The target is RidA from a member of the Micrococcales, an enamine deaminase that clears reactive enamine intermediates before they do damage. Its sequence, possibly one domain of the protein, is: MSAGVRRVPEESNGALSSSVTVIGETAYTTVIPLDAEGRLVEGITAQSEAVIDALEVDLAAVGAGLADIAHLTIYLRDLAEHRPAFNEVYARRFGDRVPVRCAVGVAELARPTMLVELTAIAAVPRG

The binder is a nanobody, numbered sequentially along the chain shown. The starting design is: QVQLQESGGGLVQAGGSLRLSCAASGNTEELRAMGWYRQAPGKEREFVAAIARGGKTNYADSVKGRFTISRDNAKNTVYLQMNSLKPEDTAVYYCASFSRKYWGQGTQVTVSS

Predicted structure:
């Protein structure tokens, strides 16, 4: 087992990505916009909701929430087209407790109609 | 504002099952990811399970395979099906939103050996 990195869950069981990892009091996660059946949700607004929901679910496993995110990287296809709708969802979901963030336009994401992917670095609250 | 009310706790023998419910009322359009935490006497509150509005779930390792979280968005209700219960599962179980903005009052689960 690796010293210094905790995985939640502990085993990937064949998956290429852990859901959440922790070093000390810092958690790391990345999310894509899937529904309960693992299918890609359609459209930028629905995908924005899905990825933020997925952040909440991943962070809950380590006792954290959106307000504990210190840094958020936002990958968007067709940045100029899609950033306004993503920002509308983001502003509503994060309110006044926002992370440092970086929004980047990308040529492709892992699935053909995937428009957004997020990666987050969050504090693990003592608790 | 949103109110969360848990129900379904009680006393059960080890190996038994319970189903907890969390009914949400009020301005429930604010609710997205929901879940369950628990706190045993003298211990810190710990994560049990979470479910997104779209249905993605996550579980603590200690309950994986034994507990199932689900939700009925039409009823604004989240459920926790707890199977193969152990004395170590004894705790007060709290329903929560994951922003930690809304918490229920808690429901006691006691698992006797």
């Amino acid at each position: 087992m690796s010293a210094g990195v905790r995985r939640v869950p502990e085993e990937s069981n064949g998956a290429l990505s852990s859901s959440v990892t922790v070093i000390g009091e810092t958690a790391y996660t990345t999310v894509i916009p899937l529904d309960a059946e693992g299918r890609l949700v359609e459209g930028i607004t629905a995908q924005s909701e899905a990825v933020i929901d997925a952040l909440e679910v991943d962070l809950a496993a380590v006792g954290a929430g959106l307000a504990d995110i210190a840094h958020l990287t936002i990958y968007l296809r067709d940045l100029a087209e899609h950033r306004p709708a993503f920002n509308e969802v983001y502003a509503r979901r994060f309110g006044d407790r926002v992370p440092v963030r970086c929004a980047v336009g990308v040529a492709e994401l892992a699935r053909p109609t995937m428009l957004v992917e997020l990666t987050a670095i969050a504090a693990v609250p003592r608790g | 504002q949103v109110q969360l009310q848990e129900s379904g706790g009680g006393l059960v023998q080890a190996g038994g099952s319970l189903r907890l419910s969390c009914a949400a009322s009020g301005n429930t359009e604010e609710l997205r990811a929901m879940g369950w935490y628990r706190q045993a006497p003298g211990k810190e509150r710990e994560f049990v399970a979470a479910i997104a509005r779209g249905g993605k779930t996550n579980y603590a390792d200690s309950v994986k395979g034994r507990f199932t979280i689900s939700r009925d968005n039409a009823k604004n209700t989240v459920y926790l099906q707890m199977n193969s219960l152990k004395p170590e599962d004894t705790a007060v179980y709290y329903c929560a939103s994951f922003s930690r903005k809304y918490w229920g009052q808690g429901t006691q689960v006691t698992v006797s050996s």

The site centers on a target helix carrying Asp53, Ala54, Glu56, Val57, Asp58, Ala60 and Ala61, so acidic side chains alternate with small nonpolar ones. Around it lie Pro9 and Glu10, the loop at Gly63 to Gly65, Asp68, and a basic pair, Arg92 and Arg93. In the starting design, the binder's Arg32 pairs with Glu49 and Asp53 but sits close to Arg93, Lys56 pairs with Asp58, and Phe47 and Phe98 cover the helix's alanines. All structures and binding effects described here are computed, not measured in a laboratory, and whether any of these designs really binds is unknown.

The first step combines two CDR2 mutations, Ala52Arg and Asn58Val. Ala52 lightly touches the target's Asp53 and Val57, while Asn58 grazes Val57, Asp58 and Ala61. Together they are predicted to weaken binding severely, so the baseline stays. The model finds no reliable placement for the variant, so there are no new contacts to read. Arginine's bulk at 52 may be part of the problem, but the pair cannot be separated.

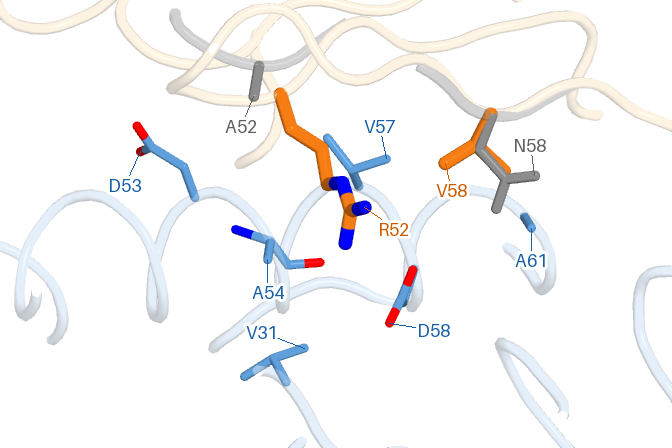
Ala52Arg and Asn58Val laid onto the earlier pose, old side chains gray and new ones orange, near the target's Val31, Asp53, Ala54, Val57, Asp58 and Ala61 in blue. Here and below, any dashes link polar atoms that lie close in one sampled model; the text follows the consensus of the predictions, so the two can differ.

Next comes Ser99Arg in CDR3, where the small serine makes only slight contact with the target's Glu56. The mutation is predicted to be strongly deleterious, and the baseline is kept. Again no dependable pose emerges. Opposite charge alone might have favored arginine beside Glu56, so its size is the likelier difficulty.

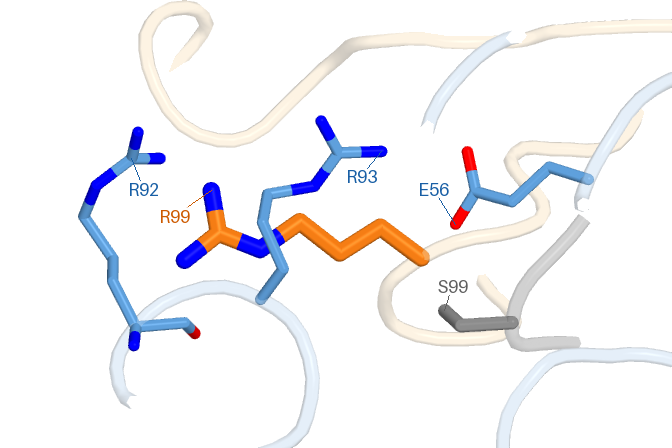
Ser99Arg laid onto the earlier pose, with the target's Glu56, Arg92 and Arg93.

The third step is Gly55Leu, in CDR2, at a glycine that only brushes the target's Ala36. The model calls it neutral, and the baseline does not change. Leu55 still only brushes Ala36, so the larger nonpolar side chain apparently finds little surface to cover.

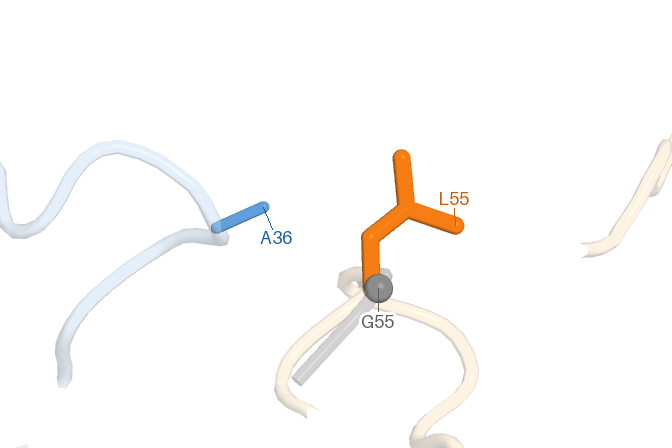
Gly55Leu beside the target's Ala36.

Ala33Val, in CDR1, is the fourth step. Ala33 rests against the target's Glu56 and hydrogen-bonds to it through its own backbone. Predicted affinity rises, and Val33 joins the baseline. The backbone hydrogen bond is gone, but valine now packs against Asp53, Glu56 and Val57. Elsewhere, Lys56 gains a salt bridge with Glu10, while Arg100 loses its contacts with Gly63. The likely benefit is a larger nonpolar side chain against Val57.

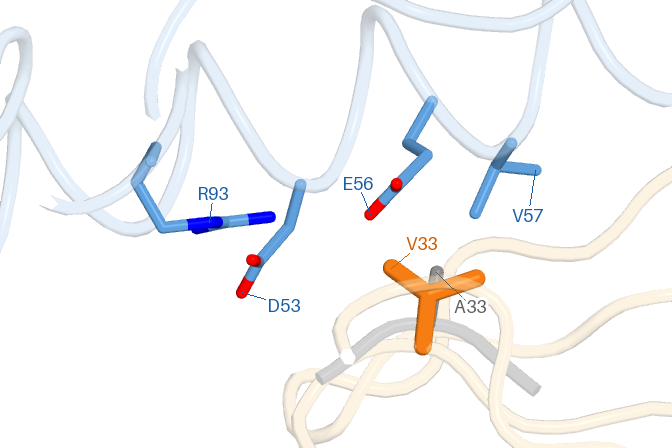
Ala33Val with the target's Asp53, Glu56, Val57 and Arg93.

In CDR3, Phe98 lies against the target's Glu56 and Ala60, and the fifth step is Phe98Thr. This mutation is predicted to improve binding and is carried forward. Thr98 hydrogen-bonds to Glu56 and still packs on Ala60. A small side chain with both a hydroxyl and a methyl plausibly suits this mixed polar and nonpolar spot better than a large aromatic ring.

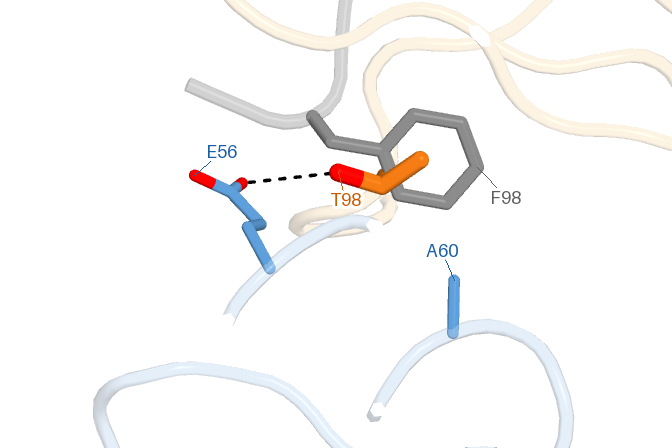
Phe98Thr with the target's Glu56 and Ala60.

The sixth step changes two residues, Arg32Tyr in CDR1 and Lys56Leu in CDR2. Arg32 forms salt bridges with the target's Glu49 and Asp53 but has Arg93 close by, a like charge. Lys56 packs on Ala54 and Val57 and pairs with Asp58. With both changes the design is more likely to bind, by the model, and both enter the baseline. Tyr32 now hydrogen-bonds to Arg92 and packs on Arg93, while Leu56 keeps the contacts with Ala54 and Val57 without the salt bridge. Relief from the arginine repulsion may contribute, though the gain cannot be assigned to either mutation.

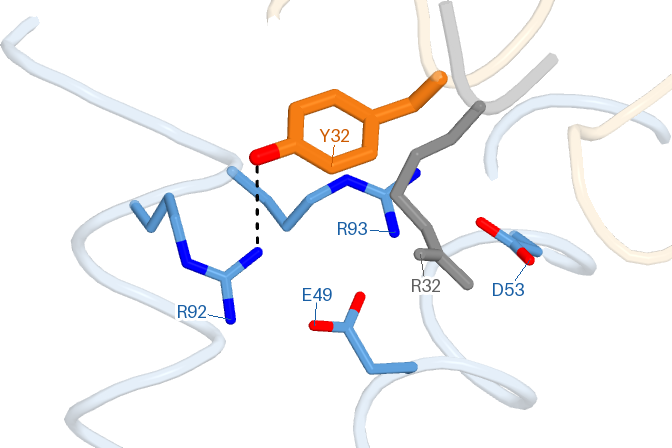
Arg32Tyr with the target's Glu49, Asp53, Arg92 and Arg93.

Two CDR2 positions change again in the seventh step, Ala52Ser and Asn58Lys. Ala52 packs on the target's Asp53; Asn58 packs on Val57, and its side chain hydrogen-bonds to that residue's backbone. The pair is predicted to make no real difference, leaving the baseline as it was. Ser52 keeps its contact with Asp53, and Lys58 gains a salt bridge with Asp58, a hydrogen bond to Ser19 and packing on Ala61. These may merely replace what asparagine already supplied.

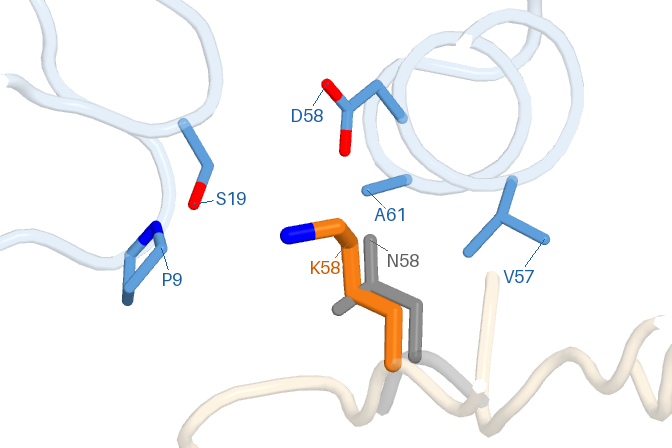
Asn58Lys with the target's Pro9, Ser19, Val57, Asp58 and Ala61.

The eighth step is Ala50Asp, also in CDR2, where alanine lightly touches the target's Ala60. Predicted affinity falls sharply, and the mutation is dropped. The model cannot place this variant with confidence. A negative charge fits poorly beside a nonpolar alanine on a helix already rich in acids, which is a reasonable explanation.

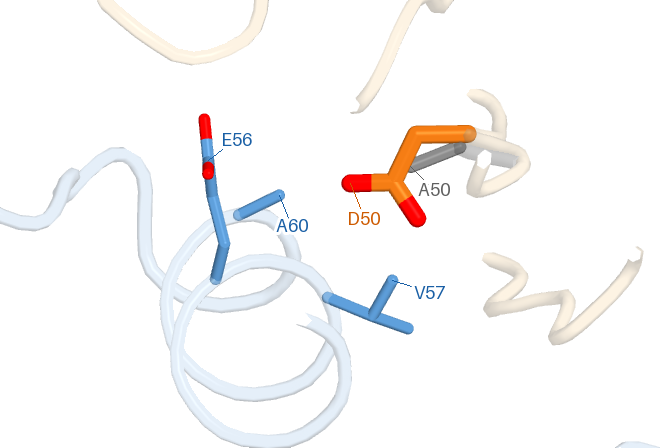
Ala50Asp laid onto the earlier pose, with the target's Glu56, Val57 and Ala60.

Asn58Asp and Ser99Asn make up the ninth step. Asn58 has its packing and side-chain hydrogen bond at Val57, and Ser99 sits lightly against Glu56. The combination is predicted to impair binding badly, so the baseline holds. Asp58 of the binder now faces Asp58 of the target, like charge against like, while Asn99 hydrogen-bonds to the backbone of Leu66. Repulsion between the two aspartates is the probable liability, though Ser99Asn may also contribute.

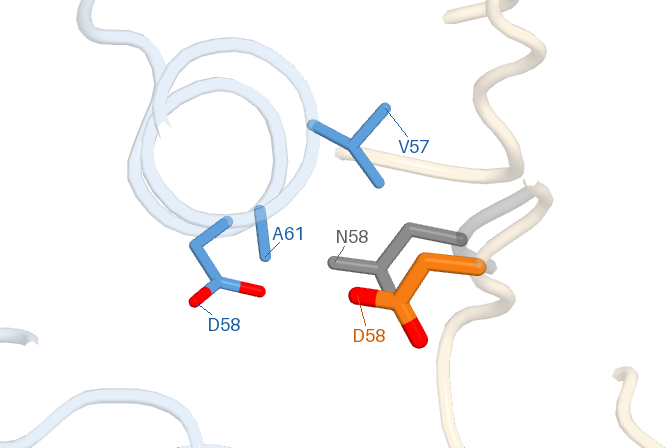
Asn58Asp with the target's Val57, Asp58 and Ala61.

The tenth step joins Val33Asn to Asn58Trp. Val33 packs on the target's Glu56 and Val57, and Asn58 makes its usual contacts with Val57. By the model, this double variant is far less likely to bind, and neither change is kept. It has no trustworthy pose. Replacing nonpolar valine with polar asparagine next to Val57 could be costly, but this step alone cannot say which mutation matters.

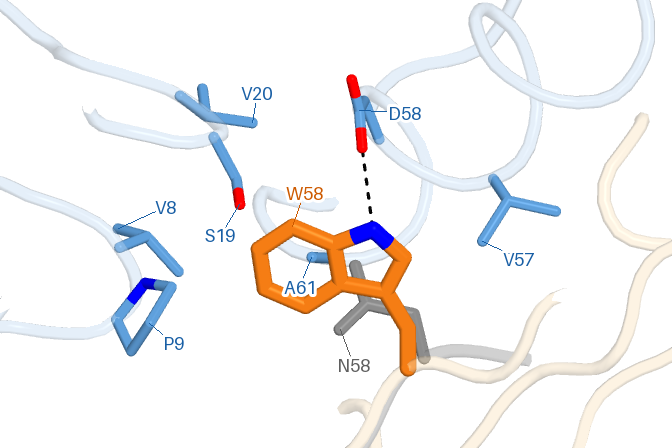
Asn58Trp with the target's Val8, Pro9, Ser19, Val20, Val57, Asp58 and Ala61.

Met34Ile in CDR1 and Gly54Ala in CDR2 form the eleventh step. Met34 has no steady contact with the target, and Gly54 only skims Ala36 and Asp53. Together they are predicted to be beneficial, and both are adopted. Their own contacts hardly change. Leu56 now also packs on Asp53, while Thr98 gives up its packing on Glu56 and Ala60. The contacts do not clearly explain the gain, or divide it between the two.

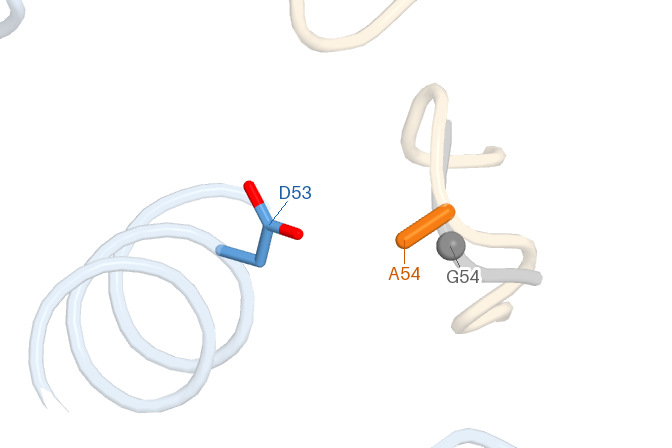
Gly54Ala with the target's Asp53.

The twelfth step is Tyr32Glu, replacing the tyrosine that hydrogen-bonds to the target's Arg92 and packs on Arg93. The prediction is a neutral effect, and Tyr32 remains in the baseline. Glu32 forms a salt bridge with Arg92 and still packs on Arg93, but it also lies near Asp53. Attraction to one and repulsion from the other may roughly cancel.

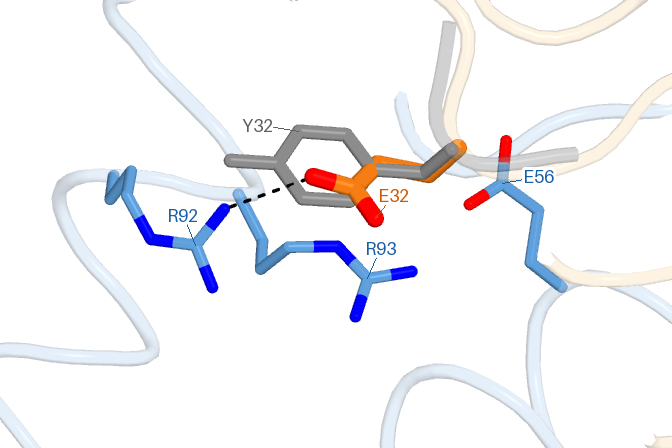
Tyr32Glu with the target's Glu56, Arg92 and Arg93.

Ala52Ser returns in the thirteenth step, this time by itself. Ala52 packs on the target's Asp53. Alone, the mutation is predicted to weaken binding, and alanine stays. Ser52 still touches Asp53, and Thr98 regains packing on Ala60, but Leu56 loses its contact with Asp53. That loss is a possible cause, although the contacts give only a partial account.

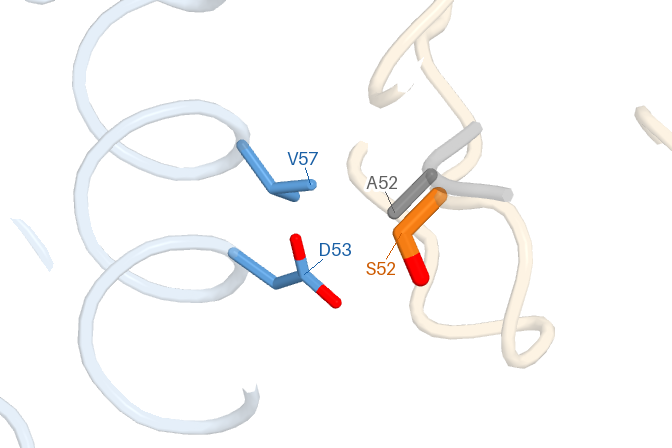
Ala52Ser with the target's Asp53 and Val57.

Asn58Trp also returns alone, as the fourteenth step, at the residue that packs on Val57 and bonds to its backbone. Here it is predicted to be neutral, so the baseline keeps Asn58. Trp58 spreads over Val8, Ser19, Val20, Val57, Asp58 and Ala61, while the binder's Asp61 loses its packing on Pro9. The broad aromatic contact may be offset by the lost interactions.

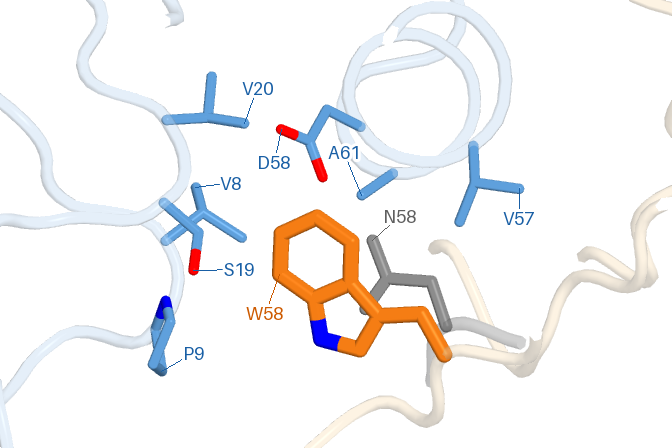
Asn58Trp alone, with the target's Val8, Pro9, Ser19, Val20, Val57, Asp58 and Ala61.

At the fifteenth step Leu56, which packs on the target's Asp53, Ala54 and Val57, becomes tryptophan: Leu56Trp. The mutation is predicted to be highly deleterious and is rejected. Trp56 reaches Leu34 and keeps Ala54 and Val57, but it loses Asp53, and Asn58 loses its hydrogen bond to the Val57 backbone. Tryptophan is probably too bulky here.

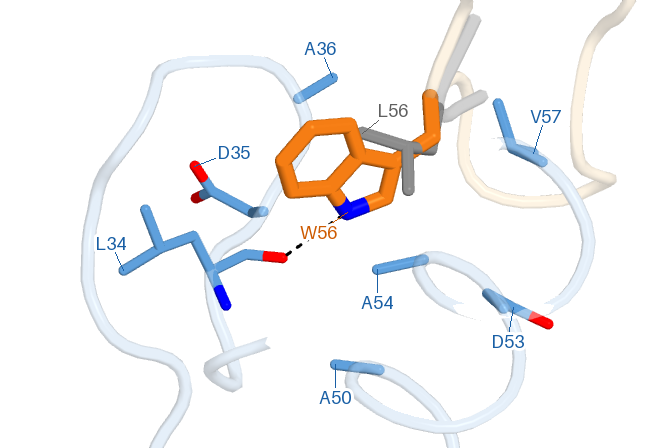
Leu56Trp with the target's Leu34, Asp35, Ala36, Ala50, Asp53, Ala54 and Val57.

The sixteenth step, Thr98Ile, removes the hydroxyl group that can hydrogen-bond to the target's Glu56. Predicted affinity is essentially unchanged, and Thr98 stays. Ile98 packs on Ala64 and Gly65 instead, so nonpolar contact may compensate for the missing hydrogen bond.

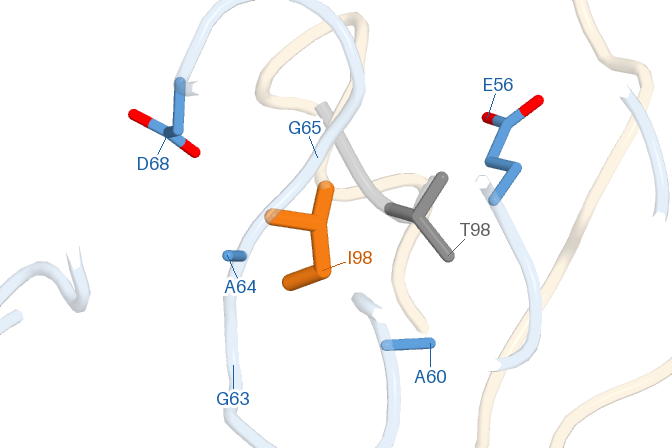
Thr98Ile with the target's Glu56, Ala60, Gly63, Ala64, Gly65 and Asp68.

The last step is Arg100Tyr in CDR3. Arg100 hydrogen-bonds through its side chain to the backbone of the target's Gly63, forms a salt bridge with Asp68 and packs on Pro125. Even so, the model sees no meaningful change, and the baseline stands. Tyr100 merely grazes Arg93. The contacts do not explain why losing so many interactions costs so little.

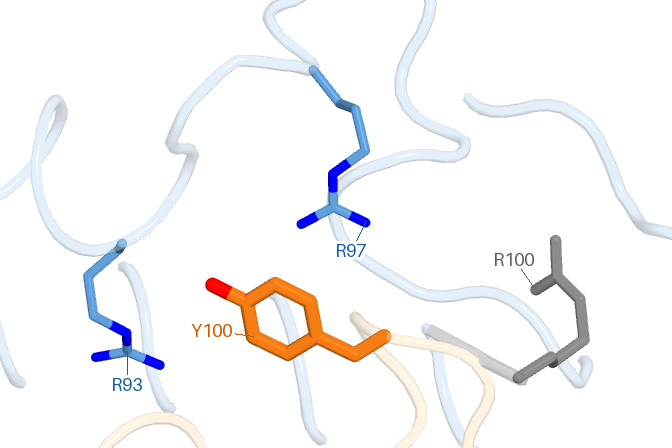
Arg100Tyr, the old binder laid onto the new pose, with the target's Arg93 and Arg97.

The best design overall is therefore the baseline set at the eleventh step, carrying Arg32Tyr, Ala33Val, Met34Ile, Gly54Ala, Lys56Leu and Phe98Thr. It is predicted to bind far more strongly than the starting design. Its sequence is: QVQLQESGGGLVQAGGSLRLSCAASGNTEELYVIGWYRQAPGKEREFVAAIARAGLTNYADSVKGRFTISRDNAKNTVYLQMNSLKPEDTAVYYCASTSRKYWGQGTQVTVSS

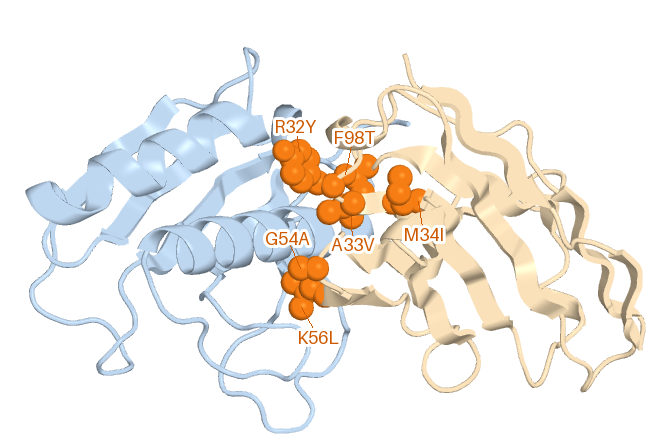
The whole final complex, target pale blue and binder pale orange, with the side chains that differ from the start as orange spheres.

What the predictions favor is a binder that fits the helix closely with modest nonpolar side chains and keeps added negative charge away from its acids. Position 33 wants a compact nonpolar residue, with valine favored over alanine; asparagine is suspect, because Trp58 is tolerated alone but not alongside it. Position 56 suits leucine against Ala54 and Val57, with tryptophan too much, although leucine's own benefit was never separated from that of Tyr32. At 32, tyrosine and glutamate can both engage the arginine pair, while arginine brings a like charge close to it.

Position 98 prefers a small or medium side chain: threonine improves on phenylalanine, and isoleucine does equally well. Alanine is the safer choice at 50, where aspartate is strongly disfavored, and at 52, where serine alone is worse. Position 58 accepts asparagine or tryptophan, and lysine in company with Ser52, but aspartate risks repulsion from the target's Asp58. Serine is best left at 99, where arginine is strongly disfavored. Position 100 appears forgiving despite arginine's many contacts, a reminder that a longer list of contacts does not guarantee a better prediction.